The target was a bacterial coenzyme Q-binding protein COQ10 START domain-containing protein: MKTYYLEKIQFIDAPIEKIFDFFSKPENLKKITPEKLSFKILTPTPIVMNKGTLIDYTIRLFKIPIHWRTVITDYDPPHKFVDQQLKGPYVFWHHTHTFEEKDGGVEMIDKVSYVIPMGLLGRFMHFIWIKNDLKKIFSHREKIIDNILTNIS

The starting design was an 82-residue minibinder: GEEERERVRRELERLARIALRLIDERGDQIRNFVAPNEDLQRKYGRVLRLRAAGASLDEIGAAFMDFLEAAEERMDEIERSQ

Here is the predicted structure of the unmutated complex.
């Protein structure tokens, strides 16, 4: 099985605690997720974030709602948290979020490692479409983050 | 045996259902992928013709698997050039 990687680096002109607080609240993920995915949290909010927290939500793929369950495997505010898929559309999905103060703002790095199911069909789907869609999702996220969190000073 | 043939038929039908949905949702991307390669055009075209003719799902699935096997070689070529 082939492991794919996605990395997004973004500089945010805001205090690190504000940024971490935004991303560490799963309720805020809908705000930065494209509407076409129909992101919906199933776990009652507010969600208390720490190592071991379970979050259930749905997204829509091919007009089919898919149940996704994630666990927080590492939680080190305000610098890092890690989420990993327990149930969802991937064979494997591991997402590291890091936040580091740099040059008067914060450098945020998203690192995703993932494995596509369905063998050759999955590889084909990734090749023609999924890879680009993931890039678009993270580009959308970047634009919204700039609008919500960037300090105007 | 008969149980194995039935299992293979069910798997081809499942592949066909996913494939037809992929064609409906991402047909433009598939067409762009196959356009420069005559063998892929022929194999993908057969899938589309079987669908249009009302062929069984296991026939469509088998045709799509044949397409995917050819597509693997093409994906390998493209990835090597990157």

The site centered on a greasy helical stretch of the target carrying L120, L121, F124, M125, F127 and I128, along with the charged R123. Target loops added K2, F62, M118 and W129, and a strand added I64. The binder met this surface with helices 1 and 3.

The structures and binding effects described here were all computed, not measured. Each step made substitutions in the reference, the best binder so far, and was compared with it.

## Step 1: R26->L/L68->F

In the starting design, R26 lay against target W129, and L68 against target L120, L121 and F124. I'd call this pair a loser for predicted binding. L26 added target I128 and F68 kept the leucine's partners, but binder L22 and I30 both lost I128. The new side chains may have disturbed the fit of their neighbors.

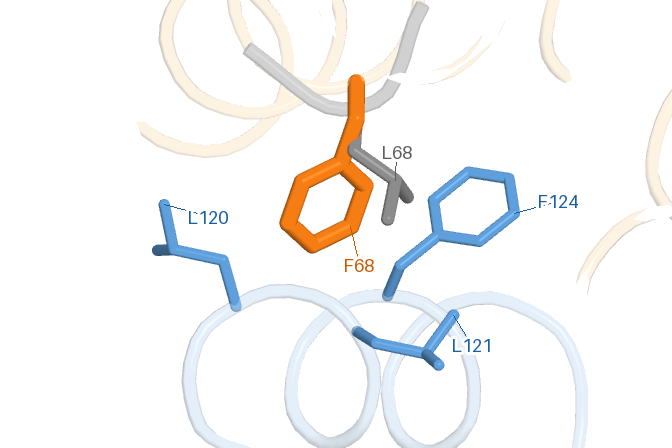
L68->F beside target L120, L121 and F124, with the old side chain gray, the new one orange and target residues blue. Throughout, dashed lines are the polar contacts of just the one model drawn; the text counts only contacts that most of the models share.

## Step 2: R26->K/I78->T

R26 touched target W129, and I78, on helix 3, touched target F127. As a result of these substitutions, predicted affinity was gained, and the design became the reference. K26 lay against both target F62 and W129, while the smaller T78 kept F127. Lysine's flexible chain may have settled well between the aromatic rings, though either substitution could have supplied the gain.

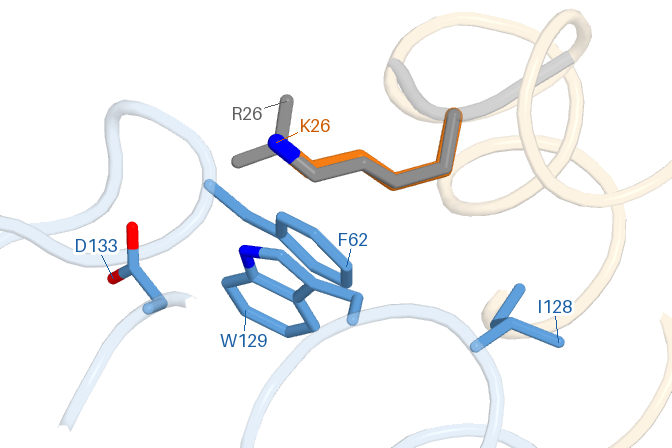
R26->K with target F62, I128, W129 and D133.

## Step 3: R21->Q/F33->R

R21 hydrogen-bonded to the backbone of target F62 and leaned on F62 and I64, while F33 sat against target F124, F127 and I128. Looking at this pair, the predicted verdict was strongly unfavorable. The binder could not be placed reliably, so no new contacts could be read. A charge in that hydrophobic cluster was plausibly costly, as was shortening residue 21.

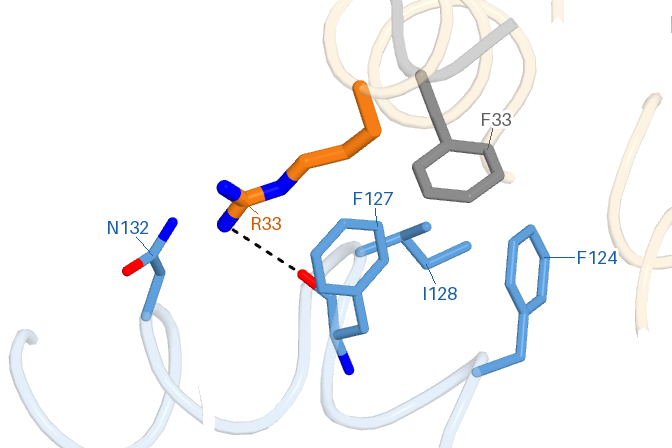
F33->R with target F124, F127, I128 and N132.

## Step 4: F64->Y/A71->Y

On helix 3, binder F64 grazed target L121 and F124, and A71 only brushed target F124. I'd call the two tyrosines a heavy loser for modelled binding. The complex was too uncertain to inspect. A light contact need not mean spare room: a ring replacing alanine may have crowded the interface, or a hydroxyl may have been buried without a partner.

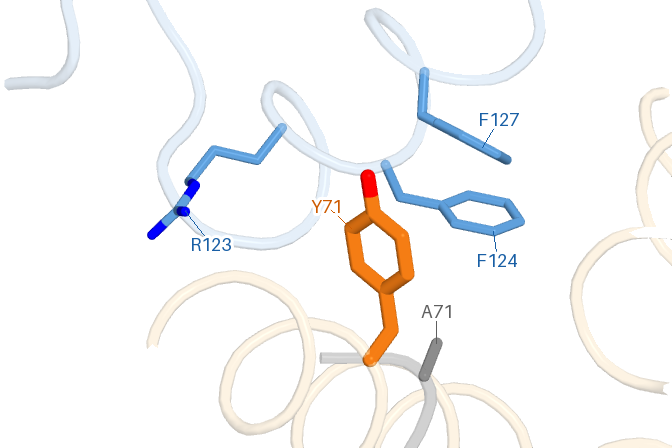
A71->Y with target R123, F124 and F127.

## Step 5: E25->W/L68->V

E25 rested on target F62, and L68 on target L120, L121 and F124. With these substitutions, computed affinity was lost. W25 added target I64, but the shorter V68 no longer reached L121. Binder I18, L22 and F64 picked up target M125, W129 and L121 respectively, while L22 and Q29 let go of target I128. The interface seemed to have shifted into a poorer fit despite its new contacts.

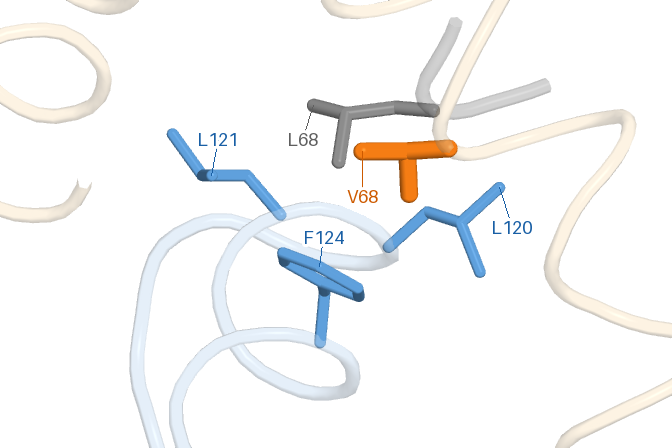
L68->V with target L120, L121 and F124.

## Step 6: F33->W/D76->Y

F33 nestled against target F124, F127 and I128, and D76 formed a salt bridge with target R123. The predicted verdict here was strongly unfavorable, and no dependable binding mode emerged. Tryptophan may have been too large for the phenylalanine's place, and tyrosine offered the arginine no negative charge.

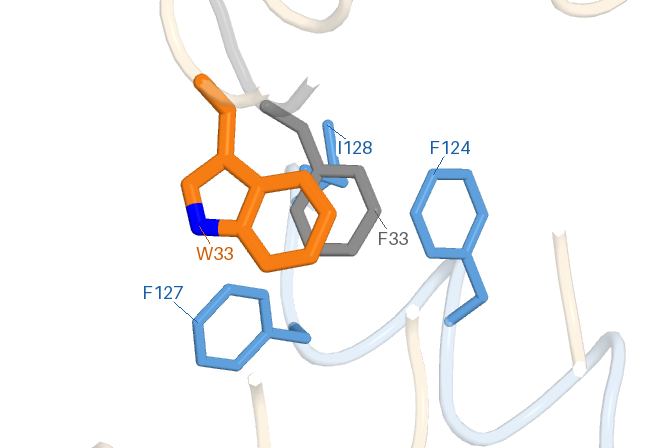
F33->W with target F124, F127 and I128.

## Step 7: L68->V/D76->W

Both positions were on helix 3, L68 contacting target L120, L121 and F124, and D76 pairing with target R123. I'd call this combination a major loser in the prediction. The binder's position was unresolved. V68 had still allowed a defined complex in step 5, which cast suspicion on W76, although the accompanying substitutions differed.

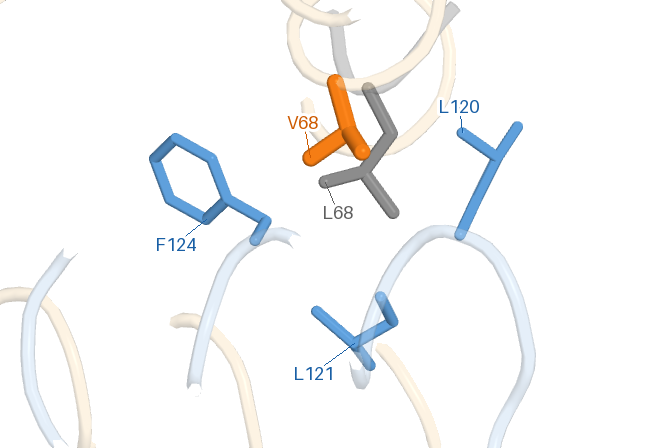
L68->V among target L120, L121 and F124.

## Step 8: L22->M/M75->Y

In the reference, L22 touched target F62, F124, M125 and I128, while M75 lay along target R123, F124 and F127. As a result of the pair, predicted affinity fell sharply, leaving no trustworthy arrangement to examine. Both original residues were closely surrounded by target side chains, so shape probably mattered as well as hydrophobicity.

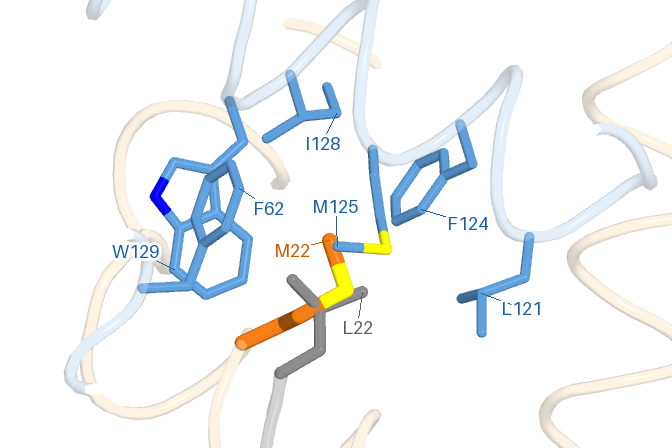
L22->M with target F62, L121, F124, M125, I128 and W129.

## Step 9: L15->M/L22->T

L15 met target L121, and L22 met target F62, F124, M125 and I128. For this pair, the computed verdict was unfavorable. M15 kept L121, but T22 gave up all the leucine's partners and touched only target W129. A new salt bridge from binder K26 to target D133, and a contact from binder F64 to target L121, apparently could not repay the lost hydrophobic burial.

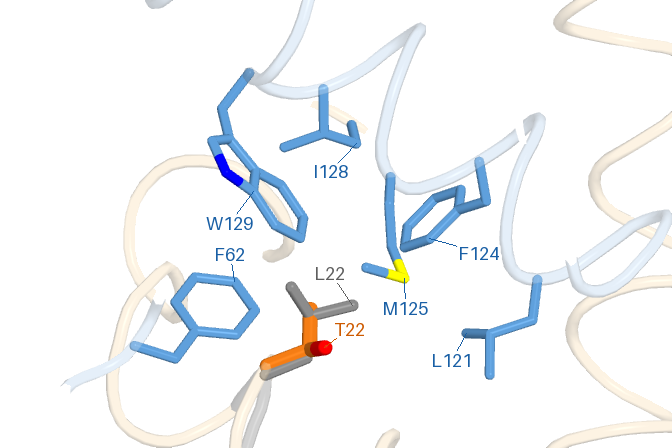
L22->T with target F62, L121, F124, M125, I128 and W129.

## Step 10: R21->N/M75->H

R21 held the backbone of target F62 and touched its ring and I64, while M75 spanned target R123, F124 and F127. I'd call these a severe loser for predicted binding. No credible docking was found. Each replaced a long, flexible side chain with a shorter polar one, which may have loosened both helices at once.

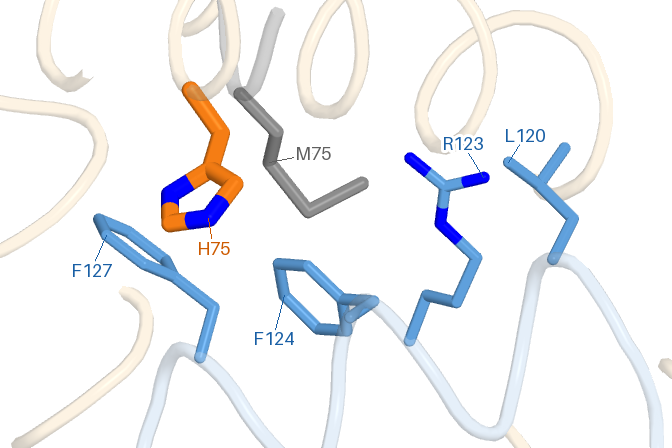
M75->H with target L120, R123, F124 and F127.

## Step 11: L12->H/E13->A

Neither L12 nor E13, early in helix 1, made lasting contact with the target. Through these substitutions, predicted affinity was gained, and the design became the new reference. H12 and A13 also stayed clear of the target, and binder L22 lost target I128, so the contacts did not explain the gain. Alanine favors helices, but an effect on the binder's own fold was only a guess.

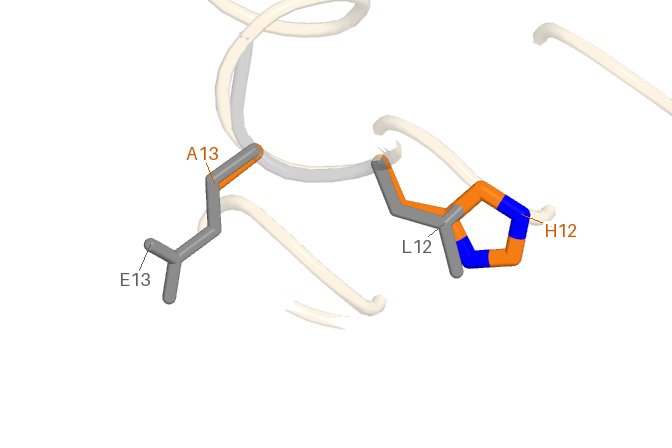
L12->H/E13->A, with no target residue near enough to draw.

## Step 12: E25->V/M75->V

E25 sat against target F62, and M75 against target R123, F124 and F127. Looking at the two valines, the modelled verdict was unfavorable. V25 kept F62, but V75 reached only F127. Binder I18 also lost target M118, and R21 lost target I64. Valine was probably too short to cover the surface that methionine had.

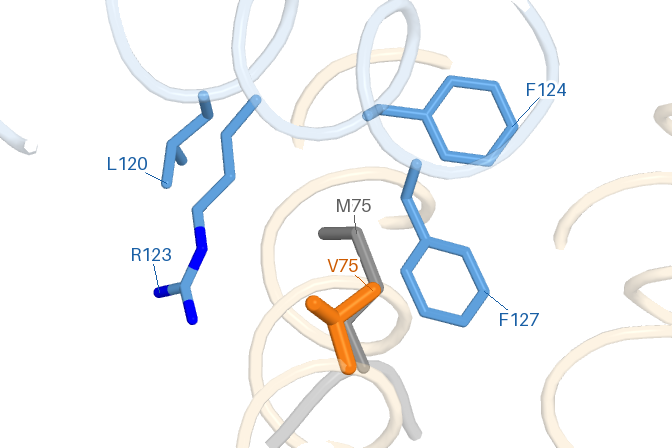
M75->V with target L120, R123, F124 and F127.

## Step 13: R21->K/F33->H

R21 lay across target F62 and I64, and F33 against target F124, F127 and I128. I'd call this pair a loser for expected binding. K21 kept the charge but touched only F62, while H33 retained the phenylalanine's partners. Touching the same residues need not be worth as much: a smaller, more polar ring likely suited this greasy patch less well.

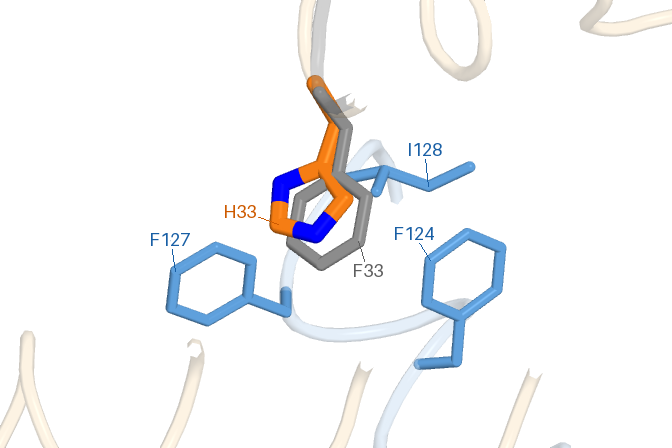
F33->H with target F124, F127 and I128.

## Step 14: I18->V/Q29->N

On helix 1, I18 contacted target M118 and L121, and Q29 contacted target I128. With both shortened, predicted affinity was gained, and this design took over as the reference. V18 kept its partners, and N29 added a hydrogen bond to the backbone of I128. Binder F64 gained target F124, while L15 lost target L121. The shorter amide may have been better placed for bonding, though its effect was not separated from the valine's.

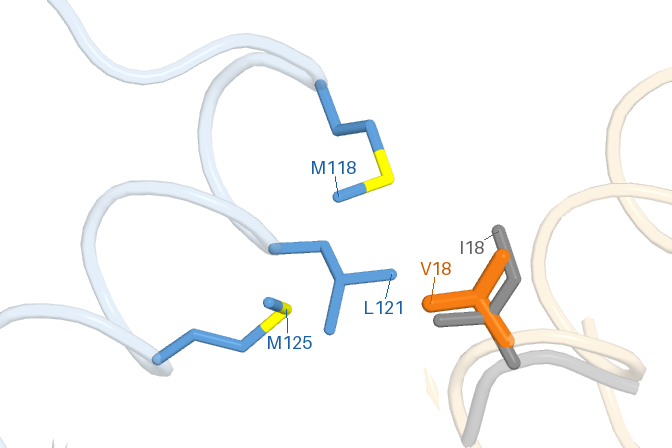
I18->V with target M118, L121 and M125.

## Step 15: R21->A/D76->Q

R21 bonded to the backbone of target F62 and touched F62 and I64, while D76 paired with target R123. The predicted verdict on this pair was unfavorable. Neither A21 nor Q76 held on to the target. Binder L15 regained target L121, but F64 lost target F124. Removing polar anchors on both sides of the hydrophobic patch was the likely cost.

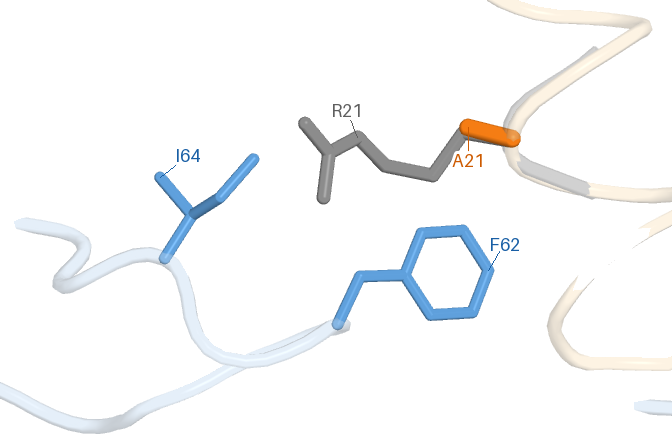
R21->A with target F62 and I64.

## Step 16: K26->H/L68->F

K26 lay against target F62 and W129, and L68 against target L120, L121 and F124. I'd call this a large loser for computed binding, and the binder's placement became uncertain. F68 had also been part of the loss in step 1, hinting that a ring fitted poorly there, but position 26 changed both times.

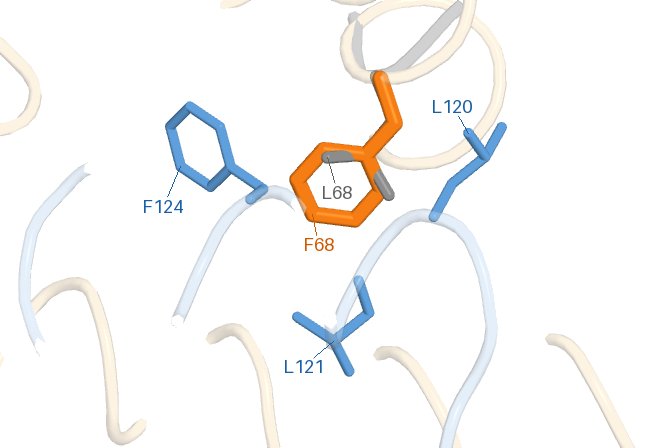
L68->F among target L120, L121 and F124.

## Step 17: D76->K/T78->L

D76 was salt-bridged to target R123, and T78 touched target F127. As a result of the pair, modelled affinity dropped steeply. L78 kept F127, but K76 found no stable partner, and binder E79 lost its own bridge to R123. Binder L15 gained target L121 as F64 lost target F124. A positive charge near the arginine probably upset the surrounding charge pairing.

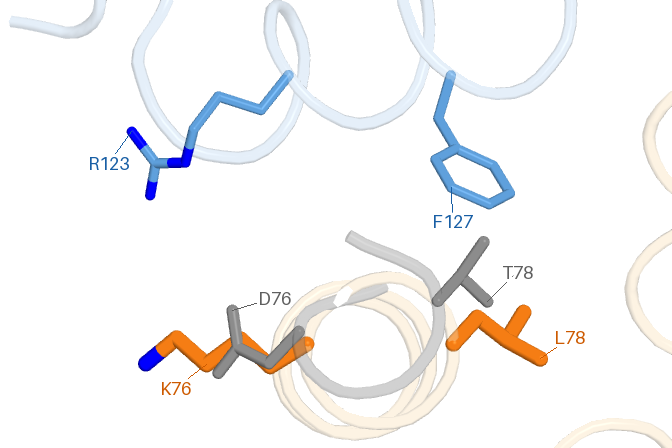
D76->K/T78->L with target R123 and F127.

## Step 18: R21->N/D76->W

R21 gripped target F62, backbone included, and I64, while D76 engaged target R123. Here the predicted verdict was strongly unfavorable. N21 only skimmed F62, W76 made no lasting contact, and binder M75 and E79 both lost R123. Binder F64 lost target F124, while L15 and I30 gained target L121 and I128. This was a larger loss than step 15 at the same positions, perhaps because tryptophan also dislodged the arginine from its other partners.

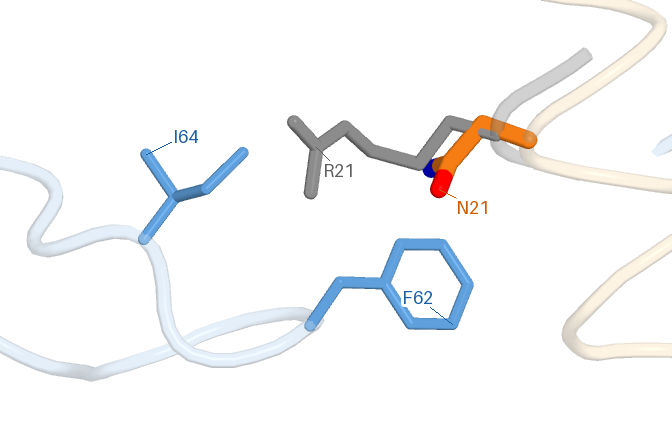
R21->N with target F62 and I64.

## Step 19: F33->Y/M75->A

F33 touched target F124, F127 and I128, and M75 touched target R123, F124 and F127. I'd call this pair a serious loser for predicted binding. The modelled complex was too doubtful to interpret. Adding a hydroxyl and removing most of the methionine plausibly spoiled the cover over target F124 and F127 from both helices.

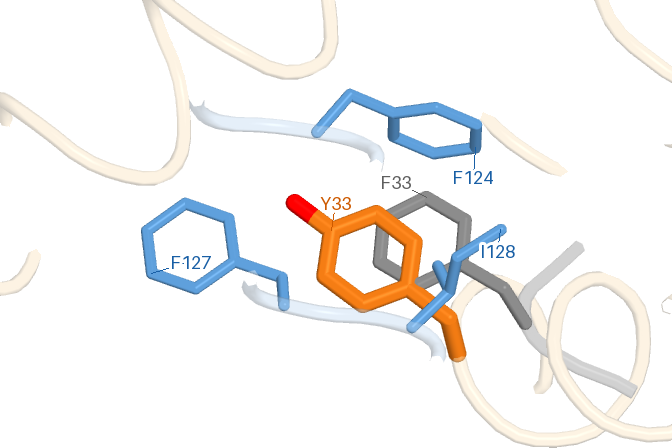
F33->Y with target F124, F127 and I128.

## What the target wanted

The best design came from step 14 and carried L12->H/E13->A/I18->V/R26->K/Q29->N/I78->T. It had a confidently modelled interface and was predicted to bind far better than the start.

Its sequence was: GEEERERVRREHARLARVALRLIDEKGDNIRNFVAPNEDLQRKYGRVLRLRAAGASLDEIGAAFMDFLEAAEERMDETERSQ

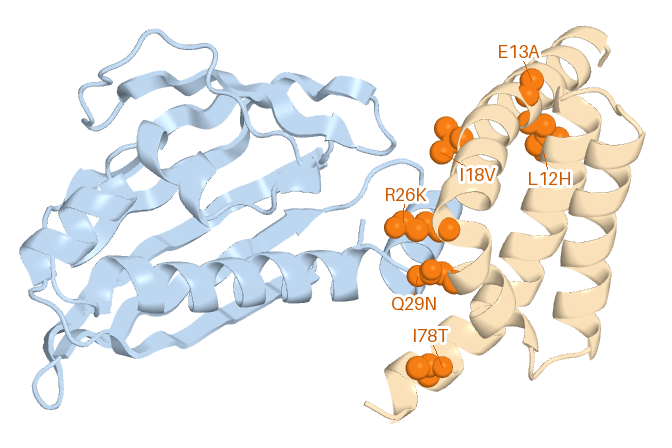
The whole final complex, with the target pale blue, the binder pale orange and side chains that differ from the start as orange spheres.

Substitutions always came in pairs, so preferences at single positions remained inferences. The predictions favored a closely fitted hydrophobic center around target F124, built from binder L22, I30, F33, F64, F67, L68 and M75. Leucine at 22 and 68, phenylalanine at 33 and methionine at 75 outlasted every replacement tried.

Around that center, they favored a long arginine at binder position 21 for target F62 and I64, and acidic E72, D76 and E79 facing target R123. Shorter side chains suited several edge positions: V18 against target M118 and L121, K26 against target F62 and W129, N29 bonding to the backbone of target I128, and T78 against target F127.

The predictions argued against adding bulk, charge or polar groups to the hydrophobic center, shortening its side chains, replacing R21, or giving up the negative charge at position 76.